Q: The target is a serine protease from a Candidatus Moranbacteria bacterium, or perhaps one domain of it. The site mixes two kinds of surface: greasy side chains that want to be covered, and charged ones that pay a price if they are buried without a partner. How does a 63-residue minibinder serve both?
Target sequence: MKTNKPWLIIITGLPGTGKTTIGRKLSHDLHIPFMSKDDFKEILFDTLGCKDRAWSQQLGEVSYDLLYKVTEDMLCAGSSLIIETNFNPKRASKKIMQLQNTIGFNIFQLRFFADGHILFERFKNRALSGNRHKGHCDAENLDNFKDSLLCGTIDKLTVQGEFLDVDTTDFEKVDYQKIVNIMRGTVHGMQ
Starting binder: MTPEERKALRRALRRLFERRGGYDADEKLDFLSSVVDFAVEKLQEYQDSSSSDDDDEDDDDDF

Here is the predicted structure of the unmutated complex.
């Protein structure tokens, strides 16, 4: 494994899996920038305002486009990055393969999952507590999200690279130090 | 997008990239302008086409 080829670290998983928290911690500990689709969407809502569901959907699409634009620009510059959202596996696999056709980079996919009933309760509690930006409209969409959350996982992206499943059903049983050490050994070549 | 909104978007994106680290100031400036221009272009594109009205575009969850 060569340290001069950038890494795209893909963090995927349903809401409530803790993927954002762990992703930010990995970013700090690995010294690799972290970009989430939600960061872009919140900026767009704060800048352009909240309107209705169609507007939220439009800003959601622009947020994906921004995530991939930033991903492309950083990888072209030779910089590694961590990207995070609950990716649509087919769309994301297609887009990432298109980027890889023109840019040399390695992939490490981290898929976060948990028990579906726990995910739904985490999501519901977050949406009702106001801990999440109102532009996401989570509280208004609880019924729409329930069936997908009860599945507990998103399908693996069909990309070639390293892969790790992370079960976060019990946050206290997550061995973060093992995860970050595996990542260091792979991405920085420190083994 | 108004000039005020564009300026606000640029500031917000700059703050995001500064928080996330890994860039020098000169690289961040060129990168930021490209990302702002891209965002303006995409917002205008979606306003013109309505291609974003598919239900599979829900924010965080079904995709």
């Amino acid at each position: 494994m060569k340290t001069n080829k950038p890494w795209l670290i893909i963090i995927t998983g349903l809401p409530g899996t803790g993927k954002t928290t762990i992703g930010r911690k990995l970013s700090h500990d690995l010294h690799i920038p972290f970009m989430s689709k939600d960061d872009f969407k919140e900026i767009l809502f704060d800048t352009l305002g909240c309107k209705d569901r169609a507007w939220s959907q439009q800003l959601g699409e622009v947020s994906y486009d921004l995530l991939y634009k930033v991903t492309e620009d950083m990888l072209c510059a030779g910089s590694s990055l961590i990207i995070e959202t609950n990716f649509n596996p087919k769309r994301a696999s297609k887009k990432i393969m298109q980027l890889q056709n023109t840019i040399g980079f390695n992939i490490f996919q981290l898929r976060f999952f948990a028990d579906g009933h726990i995910l739904f309760e985490r999501f519901k509690n977050r949406a009702l507590s106001g801990n999440r930006h109102k532009g996401h409209c989570d509280a208004e969409n609880l019924d729409n999200f329930k069936d997908s959350l009860l599945c507990g996982t998103i399908d693996k992206l069909t990309v070639q690279g390293e892969f790790l499943d992370v079960d976060t059903t019990d946050f206290e049983k997550v061995d973060y130090q093992k995860i970050v050490n595996i990542m260091r050994g792979t991405v920085h070549g420190m083994q | 997008m108004t000039p005020e909104e564009r300026k606000a978007l640029r500031r917000a994106l700059r703050r995001l990239f500064e928080r996330r680290g890994g860039y020098d100031a000169d690289e961040k400036l060129d990168f930021l302008s490209s990302v702002v221009d891209f965002a303006v272009e995409k917002l205008q594109e979606y306003q013109d086409s309505s291609s974003s009205d598919d239900d599979d575009e829900d924010d965080d969850d079904d995709f």

A: It has to lay nonpolar side chains over the target's Phe40, Ile43, Leu48 and Val70 while answering charges such as Asp39, Asp65 and Lys69. The starting binder does this mainly with helices 1 and 3, and its acidic C-terminal tail reaches other parts of the target. Every structure and every effect on binding discussed here comes from a model's scoring of predicted interfaces, not from an experiment, so real binding remains unknown. Each mutant is compared with the reference, meaning the best design so far.

Q: In the binder, Leu13 on helix 1 packs against target Phe40, and Lys42 on helix 3 packs against target Val62 and Asp65. If L13A and K42R went into the binder, would the complex with the target be more or less stable?

A: Less stable, by a large margin, according to the prediction. The model settles on no trustworthy pose, so there are no new contacts to read. Alanine is much smaller than leucine and would cover less of Phe40, which may be part of the trouble, but the two mutations aren't separated here. The reference stays as it was.

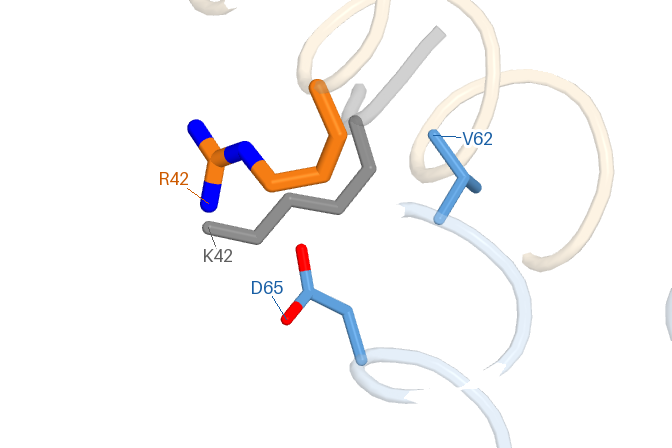
Close-up of K42R with the target's Val62 and Asp65; the old side chain is gray, the new one orange and the target's residues blue. In every panel, a dashed line is a polar contact in that particular model; only those that persist from model to model count as bonds in the text.

Q: Now the binder's tail. Glu57 only grazes target Gln57, while the backbone of Asp61 hydrogen-bonds to target Asn86. Do E57Y and D61N sacrifice binding strength?

A: No, predicted strength is preserved, and the reference is kept. Tyr57 finds no lasting partner on the target. Asn61 loses the hydrogen bond to Asn86 and merely brushes Phe145. Little contact is at stake at either position, which may be why the prediction hardly moves.

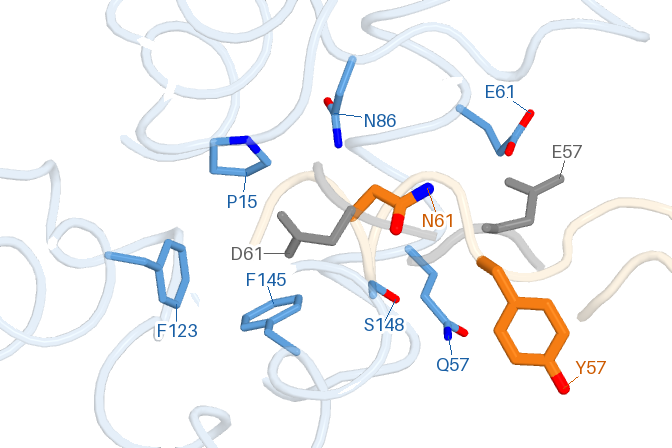
Close-up of D61N and E57Y near the target's Asn86, Phe145 and neighboring residues.

Q: On helix 3, binder Phe38 packs against target Asp65, Leu66 and Lys69. In the tail, the backbone of Asp60 hydrogen-bonds to target Asn86. Tag the F38N, D60G variant with one of: better, worse, tie.

A: Worse, by prediction, so the reference doesn't change. Asn38 keeps only Lys69, and binder Tyr46 loses its hydrogen bond to target Asp65. Gly60 still makes its backbone hydrogen bond, and Asp59 gains a salt bridge with target Arg91. A likely reason is that asparagine, small and polar, is a poor substitute for phenylalanine beside Leu66, though D60G came along too.

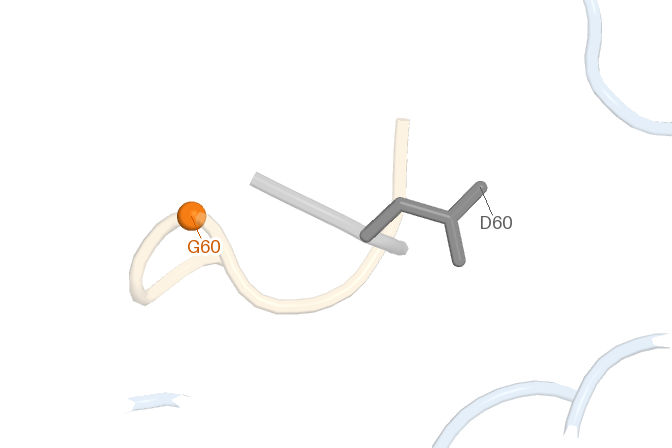
Close-up of D60G, with the old binder laid onto the new pose and no target residue close enough to be drawn.

Q: Three mutations come together next. Gly22, in the loop between helices 1 and 2, just grazes target Pro33. Asp26 on helix 2 has no steady contact. Phe31 on helix 3 packs against target Val70 and Asp73. Evaluate G22F, D26L and F31Y: better binder, worse binder, or equivalent?

A: Better binder, as predicted, and this mutant becomes the new reference. Phe22 now packs against target Pro33, Phe34, Met35 and Met74. Tyr31 gives up Val70 but hydrogen-bonds to Asp73 while still packing on it. Leu26 remains without a partner. There are costs: binder Phe17 lets go of Met35 and Phe40. The large aromatic ring now covering a nonpolar patch is a plausible source of the gain, but the three mutations are not tested apart.

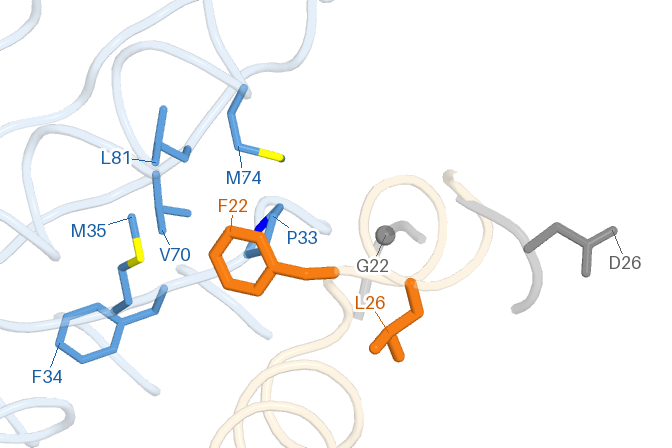
Close-up of G22F and D26L, with the old binder laid onto the new pose, near the target's Pro33, Phe34, Met35 and Met74.

Q: Phe22 now packs against those four target residues, and binder Asp59 sits near target Glu61, two like charges. If F22Y and D59N went in, would the complex be more or less stable?

A: Less stable, the model predicts, and the reference holds. Tyr22 packs on Pro33, Met35 and Val70 and hydrogen-bonds to the backbone of Phe34 and Met35, but it loses Met74. Asn59 removes one like charge near Glu61, only for binder Asp56 to bring another. Phe17 also loses Val70. The tyrosine's added polarity may suit this greasy patch less well, even with its hydrogen bonds.

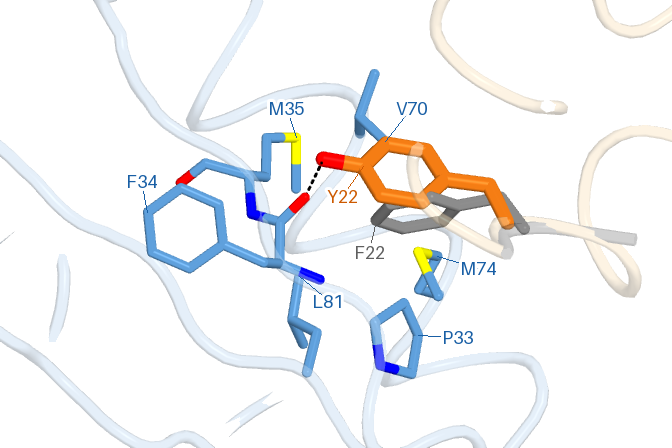
Close-up of F22Y near the target's Pro33, Phe34, Met35, Val70 and Met74.

Q: Back to helix 1, where Ala12 packs against target Ile43, and Leu16 against target Asp39, Phe40 and Ile43. Asp53, in the tail, touches nothing steadily. Do A12P, L16I and D53V sacrifice binding strength?

A: Yes, a great deal of predicted strength is sacrificed, and the reference stands. The contacts don't show why: Pro12 still meets Ile43, Ile16 keeps all three of its partners, and Val53 even packs on target Glu61. Proline is known to disrupt helices, so A12P is a reasonable suspect, but no more than that.

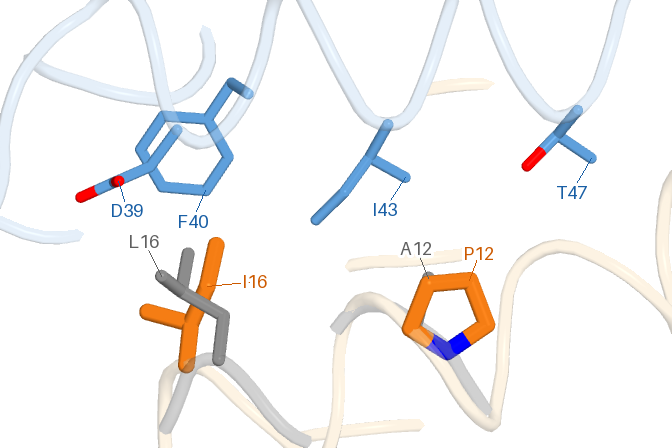
Close-up of L16I and A12P near the target's Asp39, Phe40, Ile43 and Thr47.

Q: Binder Phe17, also on helix 1, packs against target Val70 in the current reference, and Asp53 is still idle. Tag the F17A, D53H variant: better, worse, or tie?

A: Worse, and by a wide predicted margin, so the reference is retained. Ala17 has no steady contact, and neither does His53. Binder Arg20 also loses its hydrogen bond to the backbone of target Phe34. Replacing a large aromatic side chain with a methyl group probably leaves nonpolar surface uncovered.

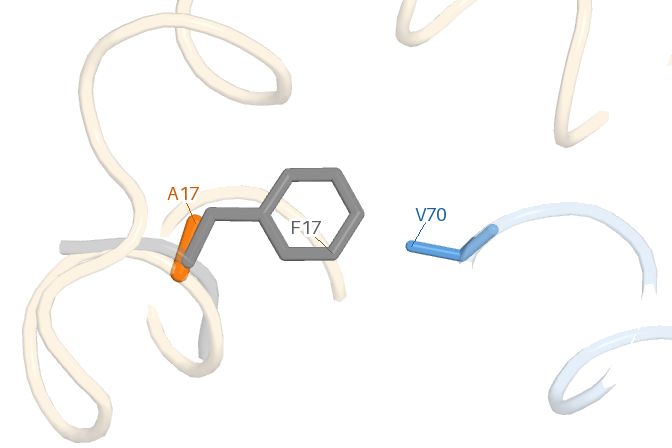
Close-up of F17A with the target's Val70.

Q: Phe38 returns, still packed against target Asp65, Leu66 and Lys69. Gln47, farther along helix 3, grazes target Trp55 and Gln58, and Asp58 in the tail has no steady partner. Evaluate F38Y, Q47R and D58F: better binder, worse binder, or equivalent?

A: Equivalent, in the model's estimate, and the reference remains. Tyr38 keeps Asp65 and Lys69 but drops Leu66. Arg47 still only skims Gln58, and Phe58 packs on target Asn88. Tyrosine keeps an aromatic ring at position 38, which may explain why this change is tolerated.

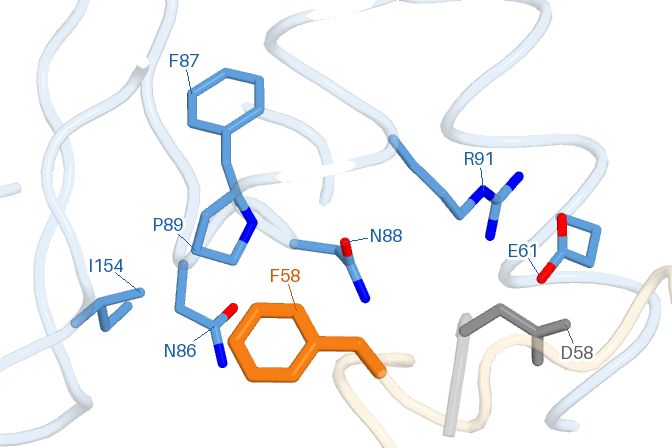
Close-up of D58F near the target's Asn88, Pro89, Arg91 and surrounding residues.

Q: Binder Leu43, on helix 3, packs against target Gln58 and Val62, and its backbone hydrogen-bonds to Gln58. Asp58 is unengaged. If L43F and D58Y went in, would the complex be more or less stable?

A: About equally stable, on the prediction; the reference is unchanged. Phe43 trades its old partners for target Leu48, Trp55 and Leu59, and the backbone hydrogen bond goes. Tyr58 makes only glancing contact with target Arg53 and Gln57. One nonpolar side chain replaces another at position 43, so the gains and losses may roughly cancel.

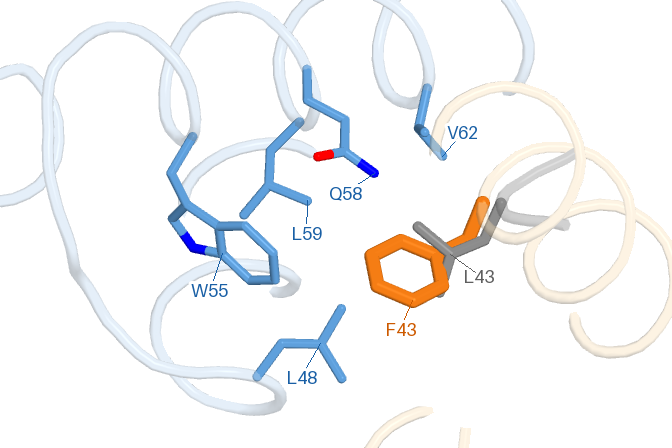
Close-up of L43F near the target's Leu48, Trp55, Gln58, Leu59 and Val62.

Q: Leu16 packs against target Asp39, Phe40 and Ile43. Gly21, in the loop after helix 1, grazes target Pro33, and Asp59 sits near the like charge of target Glu61. Do L16F, G21Y and D59Q sacrifice binding strength?

A: Yes, much of the predicted strength is lost, and the reference stays in place. Phe16 keeps its partners and adds Met35, Tyr21 packs on target Ile32 and Pro33, and Gln59 skims Glu61. Yet binder Arg20 loses both its packing on Phe34 and its hydrogen bond to that residue's backbone. The added bulk may crowd the end of helix 1, but which mutation is responsible is unresolved.

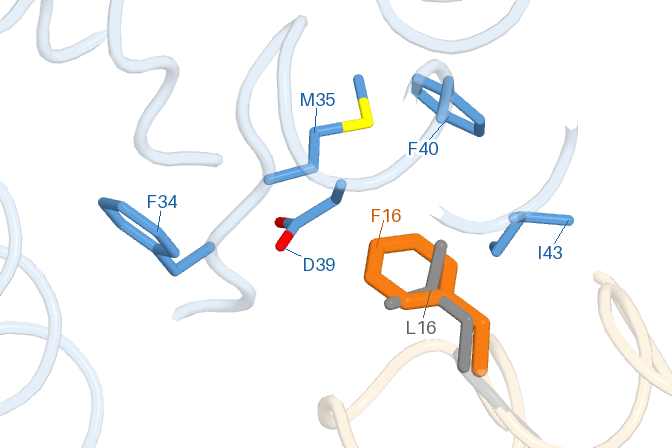
Close-up of L16F near the target's Phe34, Met35, Asp39, Phe40 and Ile43.

Q: Arg20 itself forms a salt bridge with target Asp39, hydrogen-bonds to the backbone of target Phe34 and packs on it, but also sits near the like charge of target Arg24. Asp24, on helix 2, grazes target Ser79. Tag the R20Q, D24L variant: better, worse, or tie?

A: Tie, as far as the model can tell, so the reference carries on. Gln20 gives up the salt bridge and the Phe34 contacts, and hydrogen-bonds to Arg24 instead. Leu24 still just grazes Ser79. Removing the clash of like charges may offset the lost salt bridge.

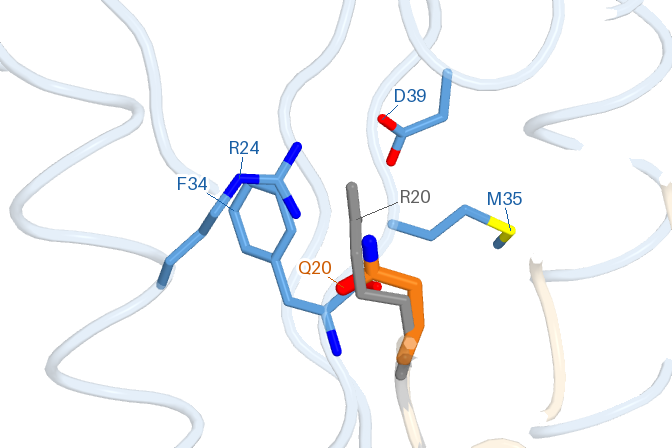
Close-up of R20Q near the target's Arg24, Phe34, Met35 and Asp39.

Q: Lys42 packs against target Val62 and Asp65. Asp62, in the tail, has salt bridges with target Lys37 and Lys41 and a backbone hydrogen bond to target Arg132, but lies close to target Asp38. Evaluate K42R and D62S: better binder, worse binder, or equivalent?

A: Better binder, the prediction says, and this mutant is the new reference. Arg42 forms a salt bridge with Asp65 and packs on it, while losing Val62. Ser62 has no steady contact, so all of Asp62's interactions vanish. Binder Asp24 gains a hydrogen bond to Ser79. The new opposite-charge pair at Asp65 may well help, though the share owed to each mutation is unknown.

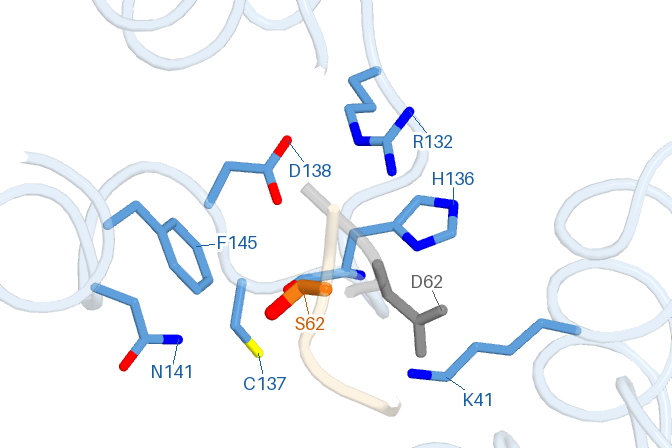
Close-up of D62S near the target's Lys41, Arg132, Asp138 and Phe145.

Q: Near the start of helix 1, binder Leu9 packs against target Leu44. Gln47 on helix 3 grazes target Trp55 and Gln58. If L9N and Q47I went in, would the complex be more or less stable?

A: Far less stable, by prediction, leaving the reference as it is. The model gives no pose worth reading, so no contacts can be compared. Setting a polar asparagine against Leu44 is a likely problem, but Q47I can't be cleared.

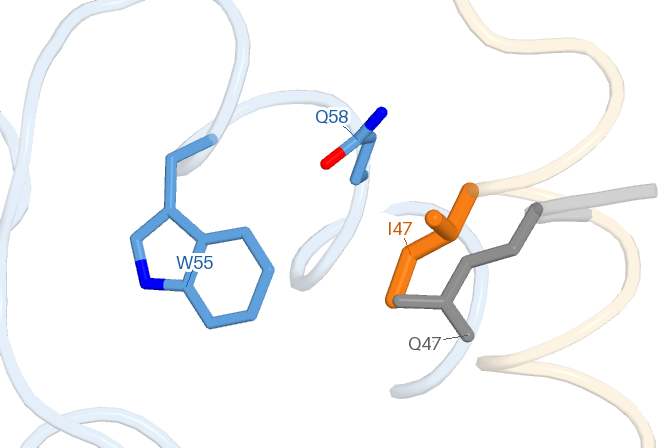
Close-up of Q47I with the target's Trp55 and Gln58.

Q: Met1 packs against target Leu48, Leu13 against target Phe40, and Ser62 has no steady contact. Do M1I, L13F and S62A sacrifice binding strength?

A: Yes, some predicted strength is sacrificed, and the reference is not replaced. Ile1 still packs on Leu48, Phe13 reaches Phe40, Ile43 and Leu66, and Ala62 packs on target Phe145. The list of contacts grows, so it doesn't explain the loss. Phenylalanine may simply be too large for position 13.

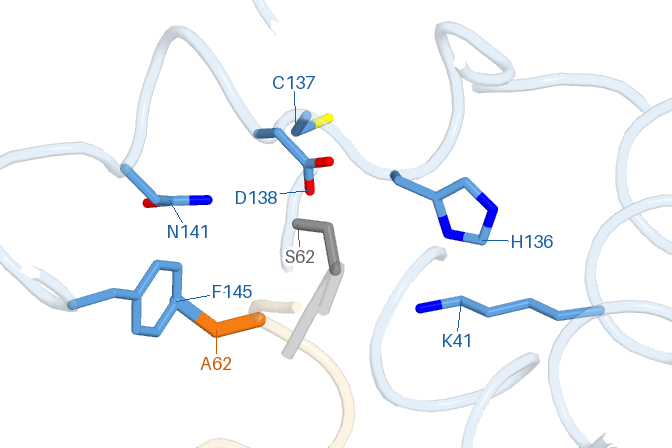
Close-up of S62A near the target's Lys41, His136, Asp138 and Phe145.

Q: Ala25 on helix 2 and Asp59 in the tail both lack steady contacts in the current reference. Tag the A25L, D59G variant: better, worse, or tie?

A: Better, in the model's ranking, and it becomes the reference. Leu25 packs against target Asp73 and Met74, while Gly59 touches nothing steadily. On helix 1, Leu16 gains Met35, and Phe17 gains Met35 and Phe40. A larger nonpolar side chain beside Met74 is a plausible cause, with D59G's part unknown.

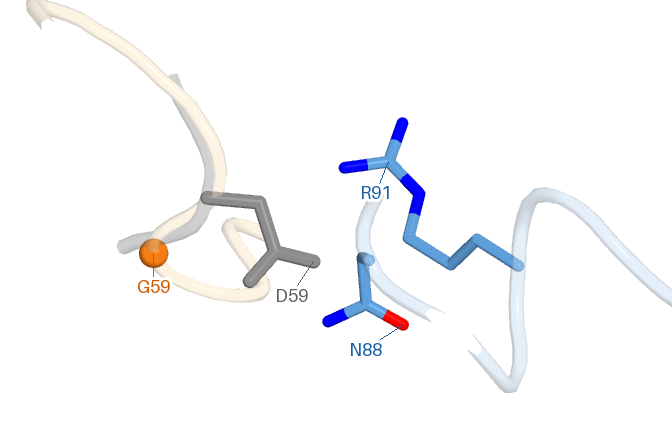
Close-up of D59G near the target's Asn88 and Arg91.

Q: In the tail, Asp56 has no steady contact and Asp60 only grazes target Asn86. Evaluate D56Y and D60G: better binder, worse binder, or equivalent?

A: Equivalent, by prediction, and the reference is kept. Tyr56 brushes target Asn88 and Pro89, and Gly60 brushes Pro15. Light contacts give way to other light contacts, which fits the lack of change.

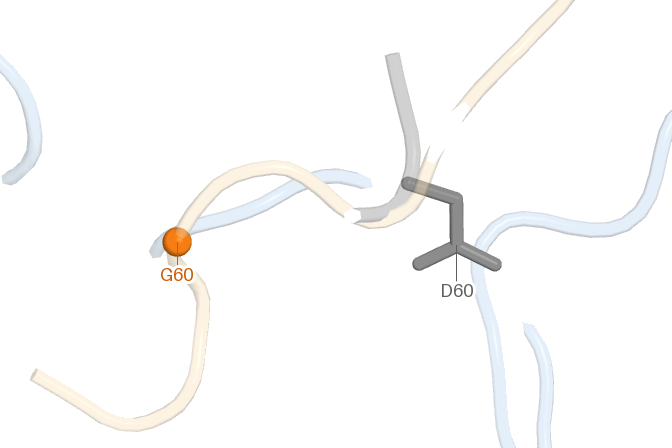
Close-up of D60G, with the old binder laid onto the new pose and no target residue close enough to be drawn.

Q: Which design ends up best, and how does it compare with the start?

A: The A25L, D59G mutant, which also carries G22F, D26L, F31Y, K42R and D62S. It is predicted to bind far better than the starting design, and the model is confident of its interface.
Final binder: MTPEERKALRRALRRLFERRGFYDLLEKLDYLSSVVDFAVERLQEYQDSSSSDDDDEDGDDSF

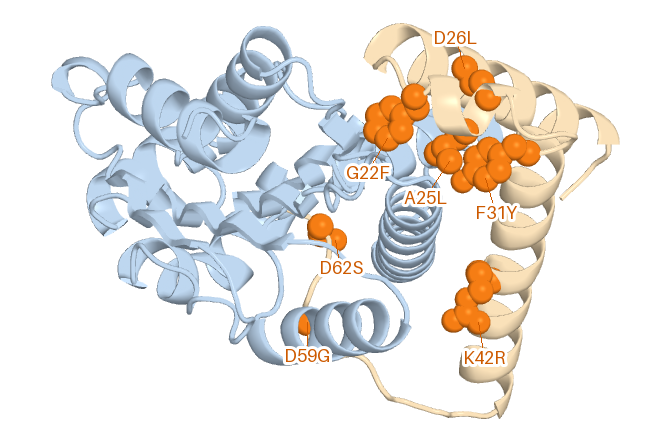
The whole final complex, with the target in pale blue, the binder in pale orange and the side chains that differ from the start as orange spheres.

Q: So what does this target want from a binder?

A: The predictions favor a nonpolar helix 1. Leu9, Leu13, Leu16 and Phe17 cover target Leu44, Phe40, Ile43, Met35 and Val70, and every mutant that changes one of them is predicted to be worse, whether the side chain shrinks, grows or turns polar. Each had companions, so the evidence is consistent rather than clean.

Around that core, position 22 seems to want phenylalanine over the Pro33 to Met35 stretch and Met74, with tyrosine less favored. Leucine at 25 adds cover at Met74. Position 38 seems to need an aromatic: phenylalanine or tyrosine holds up, while asparagine appears in a weaker mutant. Position 43 accepts leucine or phenylalanine.

Polar groups look most useful where they meet a target charge: Tyr31 at Asp73 and Arg42 at Asp65. Arg20 pairs with Asp39, yet glutamine there comes out even, so that salt bridge looks replaceable.

The tail is more forgiving, and several of its mutations change little. What to avoid is proline within helix 1, small or polar residues where the helices cover greasy surface, and the assumption that more contacts mean stronger binding. Several mutants gain contacts and are still predicted to be worse.